The target is a bacterial YdhG-like domain-containing protein.

Target sequence: MSDLPAVFAALTKIMQPYASTLDVKKDDTSELYVDTTHIQKNKKPLFFGAVQIKKSYVSYHLMPVYVKPELLDGLSPELTARMQGKSCFNFSKVEAPLFKELAALTKAGYASYKAQGFV

Starting nanobody sequence: EVQLVESGGGLVQAGGSLRLSCAASGFTVSDYLMYWYRQAPGKQRVVVASIYFNGGTYYSNSVKGRFTISRDNAKNTVYLQMNSLKPEDTAVYYCARIDIDGYDPYEHWGQGTQVTVSS

This is the structural model for those sequences.
Amino acid sequence: MSDLPAVFAALTKIMQPYASTLDVKKDDTSELYVDTTHIQKNKKPLFFGAVQIKKSYVSYHLMPVYVKPELLDGLSPELTARMQGKSCFNFSKVEAPLFKELAALTKAGYASYKAQGFV
Amino acid sequence: EVQLVESGGGLVQAGGSLRLSCAASGFTVSDYLMYWYRQAPGKQRVVVASIYFNGGTYYSNSVKGRFTISRDNAKNTVYLQMNSLKPEDTAVYYCARIDIDGYDPYEHWGQGTQVTVSS
Repeated sequence: MSDLPAVFAALTKIMQPYASTLDVKKDDTSELYVDTTHIQKNKKPLFFGAVQIKKSYVSYHLMPVYVKPELLDGLSPELTARMQGKSCFNFSKVEAPLFKELAALTKAGYASYKAQGFV
Repeated sequence: EVQLVESGGGLVQAGGSLRLSCAASGFTVSDYLMYWYRQAPGKQRVVVASIYFNGGTYYSNSVKGRFTISRDNAKNTVYLQMNSLKPEDTAVYYCARIDIDGYDPYEHWGQGTQVTVSS
């Protein structure tokens, strides 16, 4: 029905440049999971983001937009419609314009973490 | 037990000022990400200001230049100085501590304090 592996591949391409300098905890055909190297006072690493195949969609998690919700100001209605919760975006197909917008958001998210000293 | 107790709200004329306080117990405020959120009638709770453990701060565009978040580590208290208040600043203001542990952040909220700005 949907080509979820293709969606997963396209989304991981967005996150991979940042993952290469961070702490990748999972990296397989169904999940990319990326922490920063920053260890919080409670001894847990600060999560950066993840891409995860679900039954009927692929989820893109970007924790910087939870930490600083202002990053979502000006987000297109179409990309906003894909949100679940405060930091997750769900996709069932490759949507190149939205993925380009998501890449810009991911860049802004990383920059926000860097400005805060987390990366 | 984590507790956050907001105070300092009230009725104020437009152009006026208020200082909100968030007295924290059960943890040290300088060890965590601390936020002020507000919720206007019929609206979602949104962030207005944040202070991070390294002292960095961020403000929503609607309050930048008018509001100042700070903390007093000796009193374990976070403040929000609100200047040049506008009727659109009318909301319940909440202090929050956000714990990030993987996919599902956990939010500790206070009870909120009402701020009403008359025209």

All structures and binding effects described here come from computation, not from measurement.

## Design 1

Q: Binder Phe53 rests against target His38 and Phe118, while binder Gly56 has no lasting contact. Judge the Phe53→Gln + Gly56→Asn variant: does binding drop?

A: No, predicted binding climbs sharply, and both replacements are kept. Gln53 retains only target Phe118, and Asn56 hydrogen-bonds to target Gln116. The new bond may help, although two others disappear and neither replacement can be credited alone.

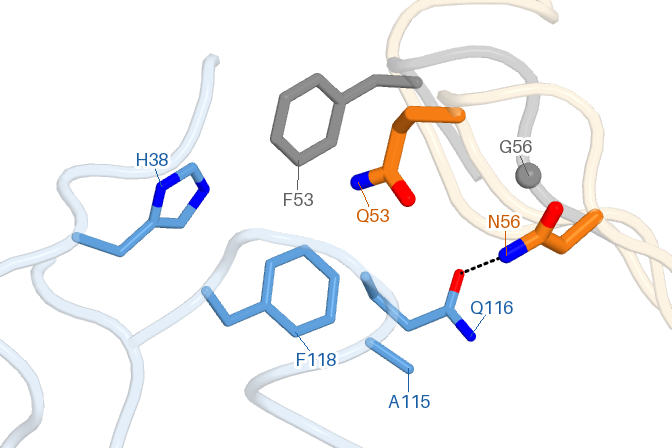
Phe53→Gln + Gly56→Asn, with old side chains in gray, new ones in orange, and target His38, Ala115, Gln116 and Phe118 in blue. Here and below, any dashes link polar atoms that lie close in one sampled model; a bond that most other predictions lack is treated as absent in the text.

## Design 2

Q: Binder Leu33, in CDR1, lies against target Val67 and Phe118. If the best design so far acquires Leu33→Met, which way would binding move?

A: Upward, the prediction says, and Met33 is carried forward. It touches the same pair, while binder Tyr52, Asn54 and Asn56 gain hydrogen bonds to the target backbone. Flexible methionine may let CDR2 settle more snugly.

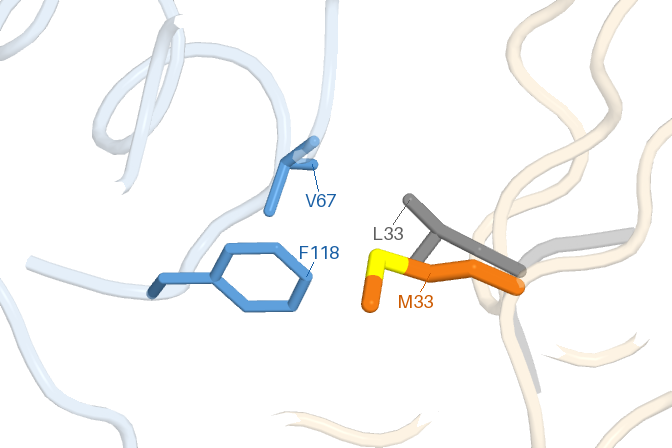
Leu33→Met beside target Val67 and Phe118.

## Design 3

Q: Binder Asp99, in CDR3, grazes target Asn42. What consequence does Asp99→Glu have for binding?

A: Essentially none is predicted, so the replacement is set aside. The longer side chain hydrogen-bonds to target Asn42, but that bond may be worth little more than those it would make with water.

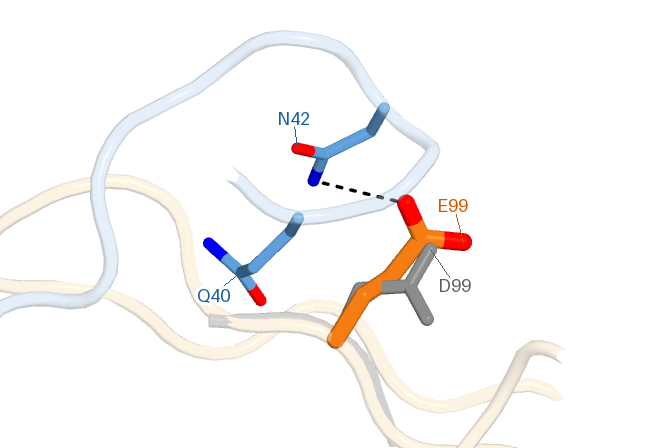
Asp99→Glu near target Gln40 and Asn42.

## Design 4

Q: Binder Tyr58 contacts target Lys68 and Gln116. Binder Tyr103 hydrogen-bonds to target Glu31 and nestles against target Tyr33, Phe47, Ala50 and His61. Judge Tyr58→Ser + Tyr103→Pro: does binding drop?

A: No, computed binding holds steady, and the pair is not adopted. Ser58 trades target Gln116 for a hydrogen bond to target Glu70, and Pro103 keeps only the three aromatic partners. Both changes could be neutral, or a gain could cancel a loss.

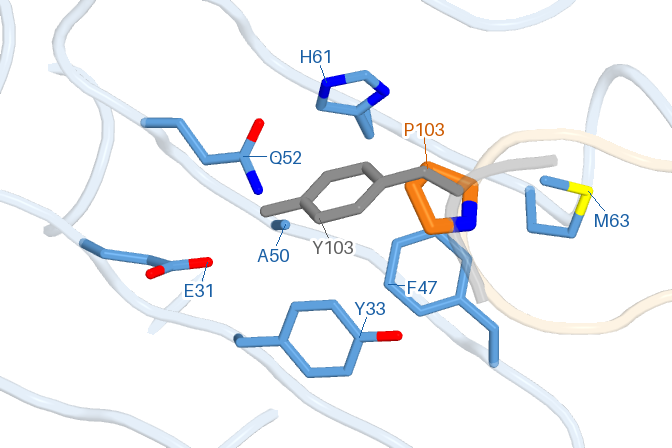
Tyr103→Pro among target Glu31, Tyr33, Phe47, Ala50 and His61.

## Design 5

Q: Binder Glu107 hydrogen-bonds to target Tyr66 and forms a salt bridge with target Lys86. With Glu107→Leu, which way would binding move?

A: Probably nowhere; the prediction is flat, and Glu107 stays. Leucine loses both interactions and only brushes target Tyr66, suggesting that these polar contacts add little net benefit.

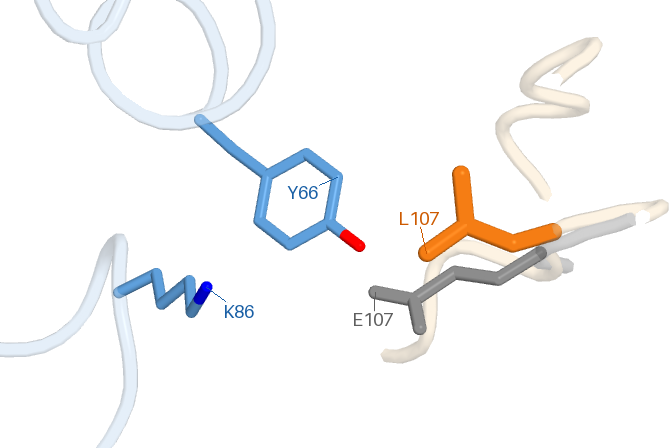
Glu107→Leu with target Tyr66 and Lys86.

## Design 6

Q: Binder Tyr58 contacts target Lys68 and Gln116, binder Ile98 meets target Tyr66, and binder Asp99 skims target Asn42. What does Tyr58→Ser + Ile98→Leu + Asp99→Glu do to binding?

A: Predicted binding becomes stronger, and all three are kept. Ser58 and the backbone of binder Ser60 hydrogen-bond to target Glu70, Leu98 reaches target Val67 as well as Tyr66, and Glu99 makes little contact. Leucine's wider nonpolar contact is a plausible contributor, but it is not tested alone.

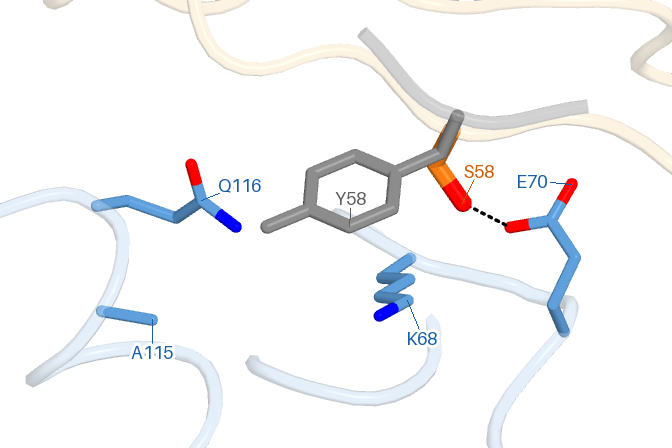
Tyr58→Ser near target Lys68, Glu70 and Gln116.

## Design 7

Q: Binder Tyr35 hydrogen-bonds to the backbone of target Val67. Binder Ile100 sits against target Leu46 and Met63, its backbone bonded to target Gln40. Judge Tyr35→Met + Ile100→Gln: does binding drop?

A: Yes, it drops steeply in the prediction, and both are discarded. Met35 touches target Val67 without the hydrogen bond. Gln100 adds contacts with target Asn42 and Phe47 but puts a polar amide among nonpolar groups. Either change could be costly.

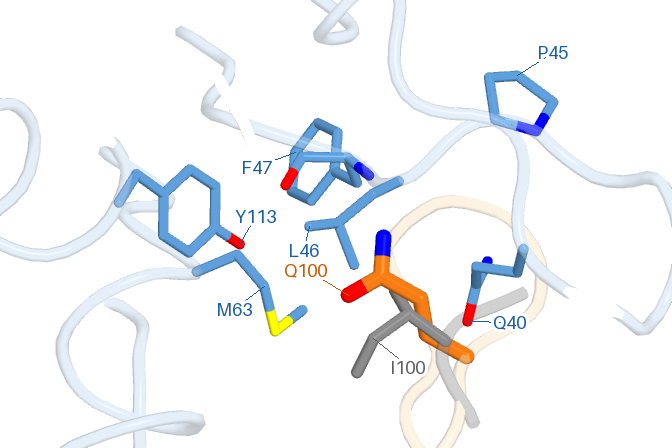
Ile100→Gln among target Gln40, Leu46, Phe47 and Met63.

## Design 8

Q: Binder Ser58 touches target Lys68 and bonds to target Glu70, while binder Pro105 rests on target Met63 and Tyr66. Given Ser58→Tyr + Pro105→Leu, where would binding go?

A: Far downward, as modelled, so neither is kept. Tyr58 regains target Gln116, but both hydrogen bonds to target Glu70 vanish. Leu105 keeps proline's partners, though losing the rigid ring may loosen CDR3.

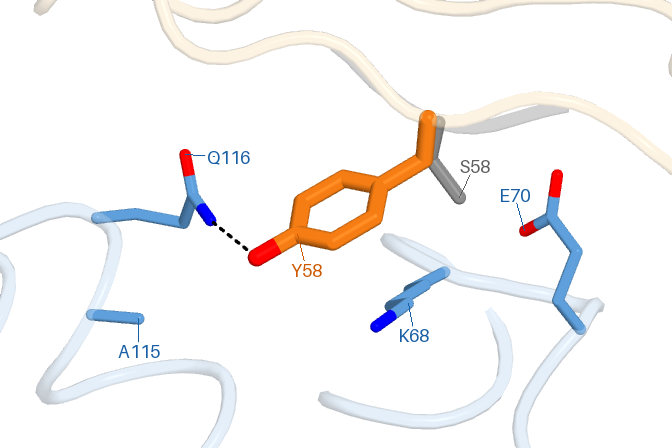
Ser58→Tyr beside target Lys68, Glu70 and Gln116.

## Design 9

Q: Binder Asp101 forms a salt bridge with target Lys44. What consequence does Asp101→Leu have?

A: Computed binding is about unchanged, and Asp101 stays. Leucine still leans on target Lys44, presumably along its hydrocarbon stem, so the charge pairing appears dispensable.

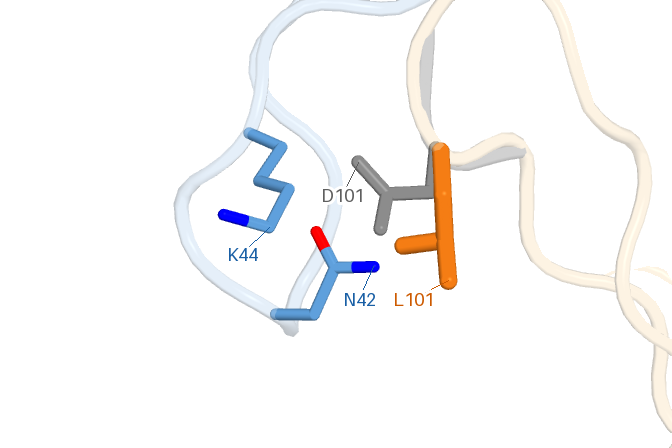
Asp101→Leu near target Asn42 and Lys44.

## Design 10

Q: Binder Gln53 touches target Phe118, and binder Ser58 bonds to target Glu70. Binder Tyr103 covers the target's aromatic patch and bonds to its Glu31 and Gln52. Judge Gln53→Phe + Ser58→Tyr + Tyr103→Pro: does binding drop?

A: Yes, a large drop is predicted, and the set is rejected. Phe53 regains target His38, but Tyr58 and Pro103 make none of those hydrogen bonds. One reading is that proline carries a cost that Ser58 masks in design 4, though Phe53 could also contribute.

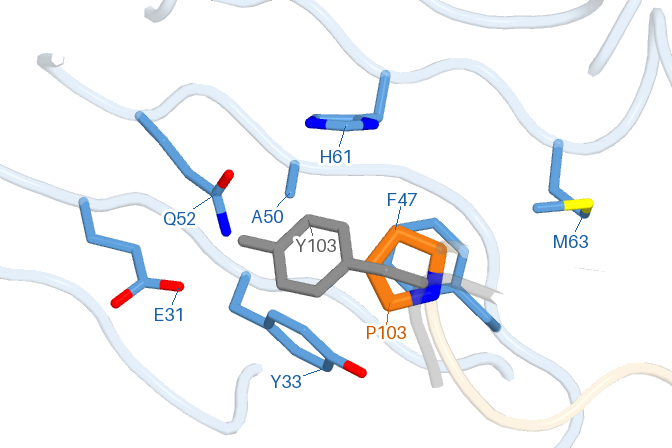
Tyr103→Pro with target Glu31, Tyr33, Phe47, Gln52 and His61.

## Design 11

Q: Binder Tyr35 bonds to the backbone of target Val67, and binder Glu99 grazes target Gln40 and Asn42. Which way would Tyr35→Arg + Glu99→Arg move binding?

A: Downward, by prediction, so the best design so far stands. Arg35 bonds to the backbone of target Tyr66 and Val67, and Arg99 lies against target Asn42. However, binder Tyr103 loses target Glu31 and Ala50. Two long, charged side chains may disturb the surrounding fit.

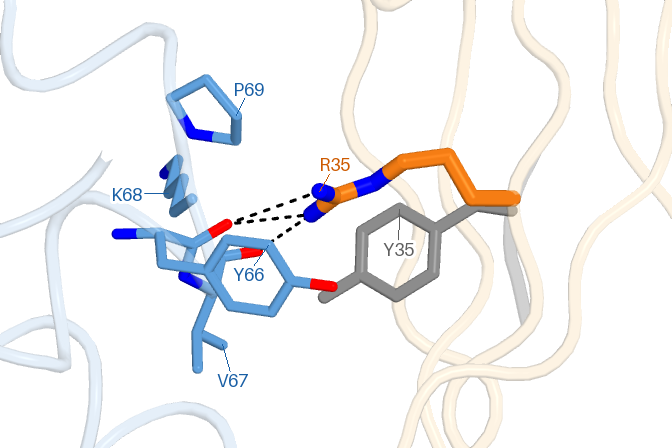
Tyr35→Arg alongside target Tyr66, Val67, Lys68 and Pro69.

## Design 12

Q: Binder Asn56 bonds to the backbone of target Ala115, binder Tyr59 skims target Glu70, and binder Glu99 skims target Gln40 and Asn42. What follows from Asn56→Tyr + Tyr59→Phe + Glu99→Asp?

A: Modelled binding is much the same, and none is adopted. Tyr56 hydrogen-bonds to target Lys68 and covers target Ala115 and Gln116, perhaps an even exchange. The other two positions remain marginal.

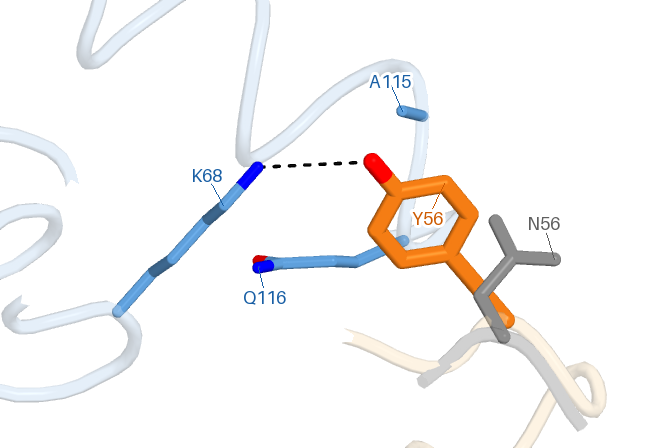
Asn56→Tyr near target Lys68, Ala115 and Gln116.

## Design 13

Q: Binder Ser58 bonds to target Glu70, and binder Pro105 meets target Met63 and Tyr66. Judge Ser58→His + Pro105→Leu: does binding drop?

A: Yes, predicted binding falls sharply, and both are dropped. His58 touches target Lys68 and Glu70, but the hydrogen bonds to that glutamate are lost, while Leu105 keeps the same neighbors. Design 8 shares both the leucine and the lost bonds, so their effects cannot be separated.

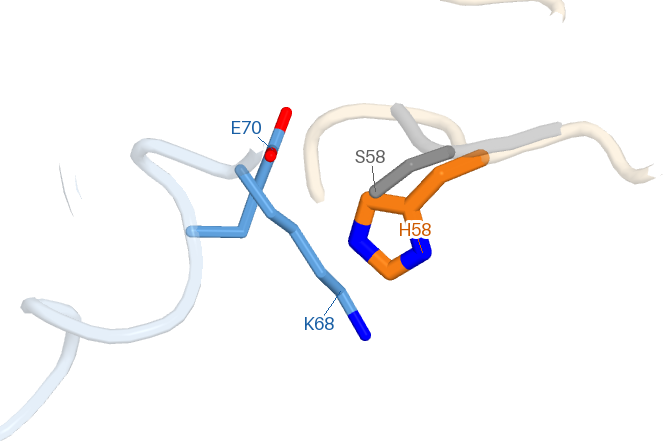
Ser58→His beside target Lys68 and Glu70.

## Design 14

Q: Binder Gln53, Asn56 and Ser58 engage target Phe118, Ala115 and Glu70, respectively. If Gln53→Phe + Asn56→Gly + Ser58→Tyr restores the starting CDR2, where would binding move?

A: Far downward in the computation, so the reversal is rejected. Phe53 still meets target Phe118, but Gly56 has no stable partner and Tyr58 scarcely reaches target Glu70. The three polar residues seem to matter as a group.

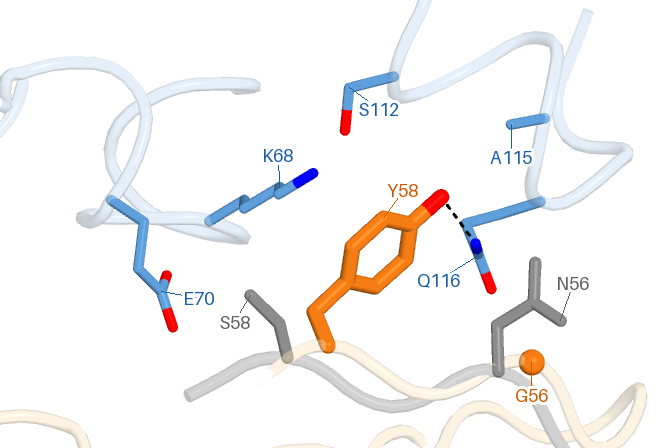
Ser58→Tyr + Asn56→Gly with target Lys68, Glu70, Ala115 and Gln116.

## Design 15

Q: Binder Glu99 brushes target Gln40 and Asn42, and binder Asp101 pairs with target Lys44. What consequence does Glu99→Asp + Asp101→Leu have?

A: Little or none is predicted, and the pair is left out. Both new residues make only glancing contact, again suggesting that the salt bridge is optional.

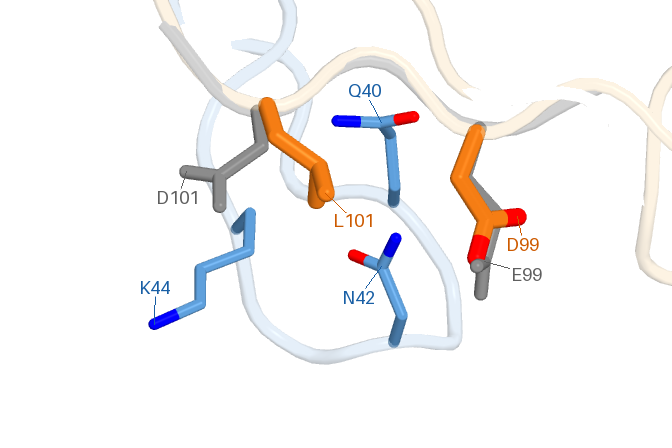
Glu99→Asp + Asp101→Leu near target Gln40, Asn42 and Lys44.

## Design 16

Q: Binder Leu98 touches target Tyr66 and Val67; binder Ile100 engages target Gln40, Leu46 and Met63; and binder Gly102 grazes target Tyr33, Phe47 and Met63. Judge Leu98→Ile + Ile100→His + Gly102→Phe: does binding drop?

A: Yes, it is predicted to drop, and none is kept. Ile98 loses target Val67, His100 leaves target Gln40 and Leu46 for Tyr66 and Val67, and Phe102 meets the target's aromatic patch. The added bulk may push CDR3 out of a better arrangement.

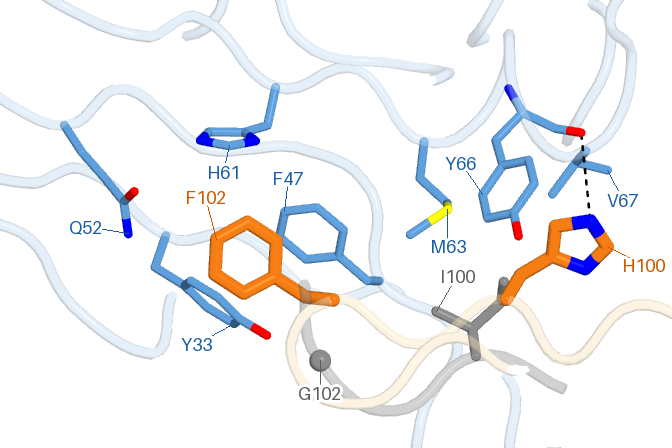
Ile100→His + Gly102→Phe among target Tyr33, Phe47, His61, Met63, Tyr66 and Val67.

## Design 17

Q: Binder Met33 lies against target Val67 and Phe118. With Met33→Asn, which way would binding move?

A: Steeply downward, as computed, so Met33 stays. Asparagine hydrogen-bonds to target Gln116 but gives up both nonpolar contacts, and binder Tyr52 loses its hold on target Val67. This single replacement suggests that a short polar group cannot substitute for hydrophobic packing here.

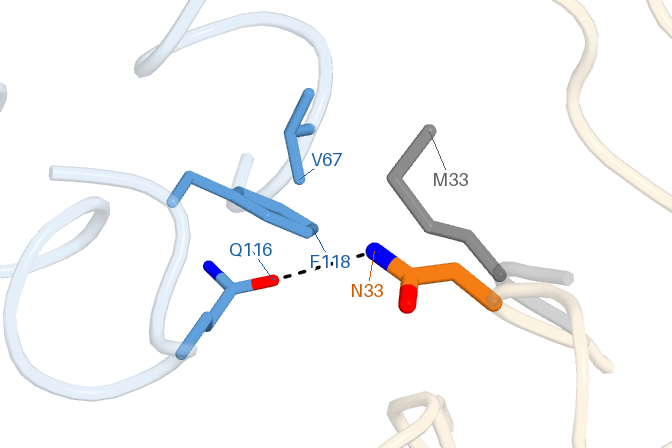
Met33→Asn with target Val67, Gln116 and Phe118.

## Design 18

Q: Binder Met33 contacts target Val67 and Phe118, and binder Ile100 contacts target Gln40, Leu46 and Met63. What does Met33→Gln + Ile100→Val do to binding?

A: Predicted binding becomes weaker, and neither is retained. Gln33 holds target Phe118 but loses target Val67, while the smaller Val100 keeps isoleucine's partners. Glutamine's length may preserve some packing that asparagine cannot, though valine's share of the loss is unknown.

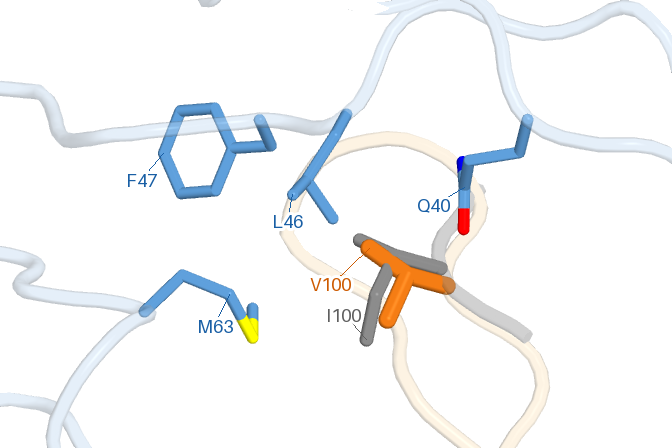
Ile100→Val among target Gln40, Leu46, Phe47 and Met63.

## Design 19

Q: Binder Tyr32 touches target Lys41, binder Leu98 meets target Tyr66 and Val67, and binder Asp101 pairs with target Lys44. Judge Tyr32→Ser + Leu98→Asp + Asp101→Ala: does binding drop?

A: Yes, modelled binding drops greatly, and all three are discarded. The nanobody shifts on the target: Ser32 loses contact, Asp98 hydrogen-bonds to target Tyr66, the backbone of Ala101 bonds to target Gln40, and binder Met33 and Gln53 leave target Phe118. A charge at a nonpolar site may drive the shift, but no replacement is isolated.

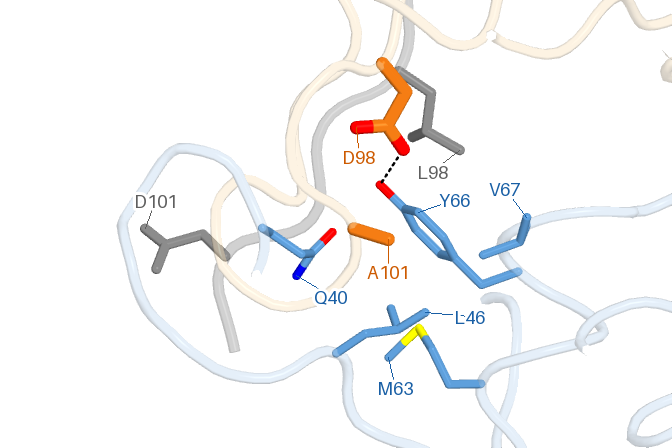
Asp101→Ala + Leu98→Asp near target Gln40, Met63, Tyr66 and Val67, with the old binder laid onto the new pose.

## The overall best design

Design 6 is the best overall, with a confidently modelled interface and far stronger predicted binding than the start. It carries Leu33→Met + Phe53→Gln + Gly56→Asn + Tyr58→Ser + Ile98→Leu + Asp99→Glu.

Final sequence: EVQLVESGGGLVQAGGSLRLSCAASGFTVSDYMMYWYRQAPGKQRVVVASIYQNGNTSYSNSVKGRFTISRDNAKNTVYLQMNSLKPEDTAVYYCARLEIDGYDPYEHWGQGTQVTVSS

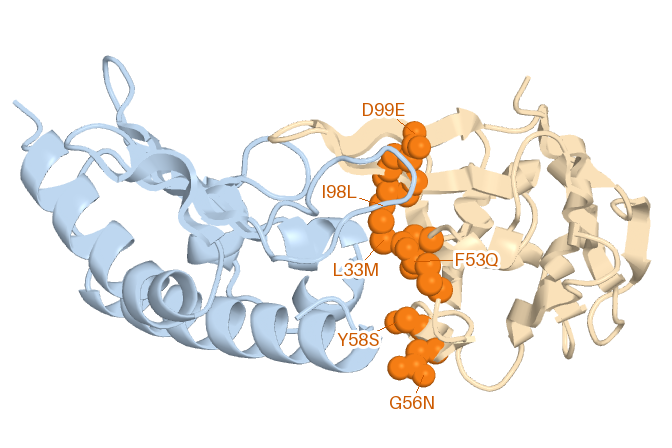
The final complex, with the target in pale blue, the binder in pale orange, and side chains that differ from the start as orange spheres.

## What this target wants

The predictions favor nonpolar side chains against target Leu46, Met63, Tyr66, Val67 and Phe118. The clearest case is binder position 33, where methionine beats leucine and asparagine does far worse. Binder Leu98, Ile100 and Pro105 extend that packing, and Tyr103 covers the aromatic patch, although evidence for these comes only from combined replacements.

Around this core, they favor neutral hydrogen-bonding residues on the binder: Tyr35 toward the backbone of target Val67, and Gln53, Asn56 and Ser58 together in CDR2, with serine facing target Glu70. Tyrosine also appears tolerated at position 56. Binder position 99 accepts either acid, and the salt bridges from positions 101 and 107 can each be given up with little predicted effect.

They disfavor designs that put polar or charged side chains at binder positions 33, 98 or 100, replace Tyr35, or combine a bulky residue at 58 with leucine at 105. An extra hydrogen bond is not expected to make up for lost hydrophobic packing.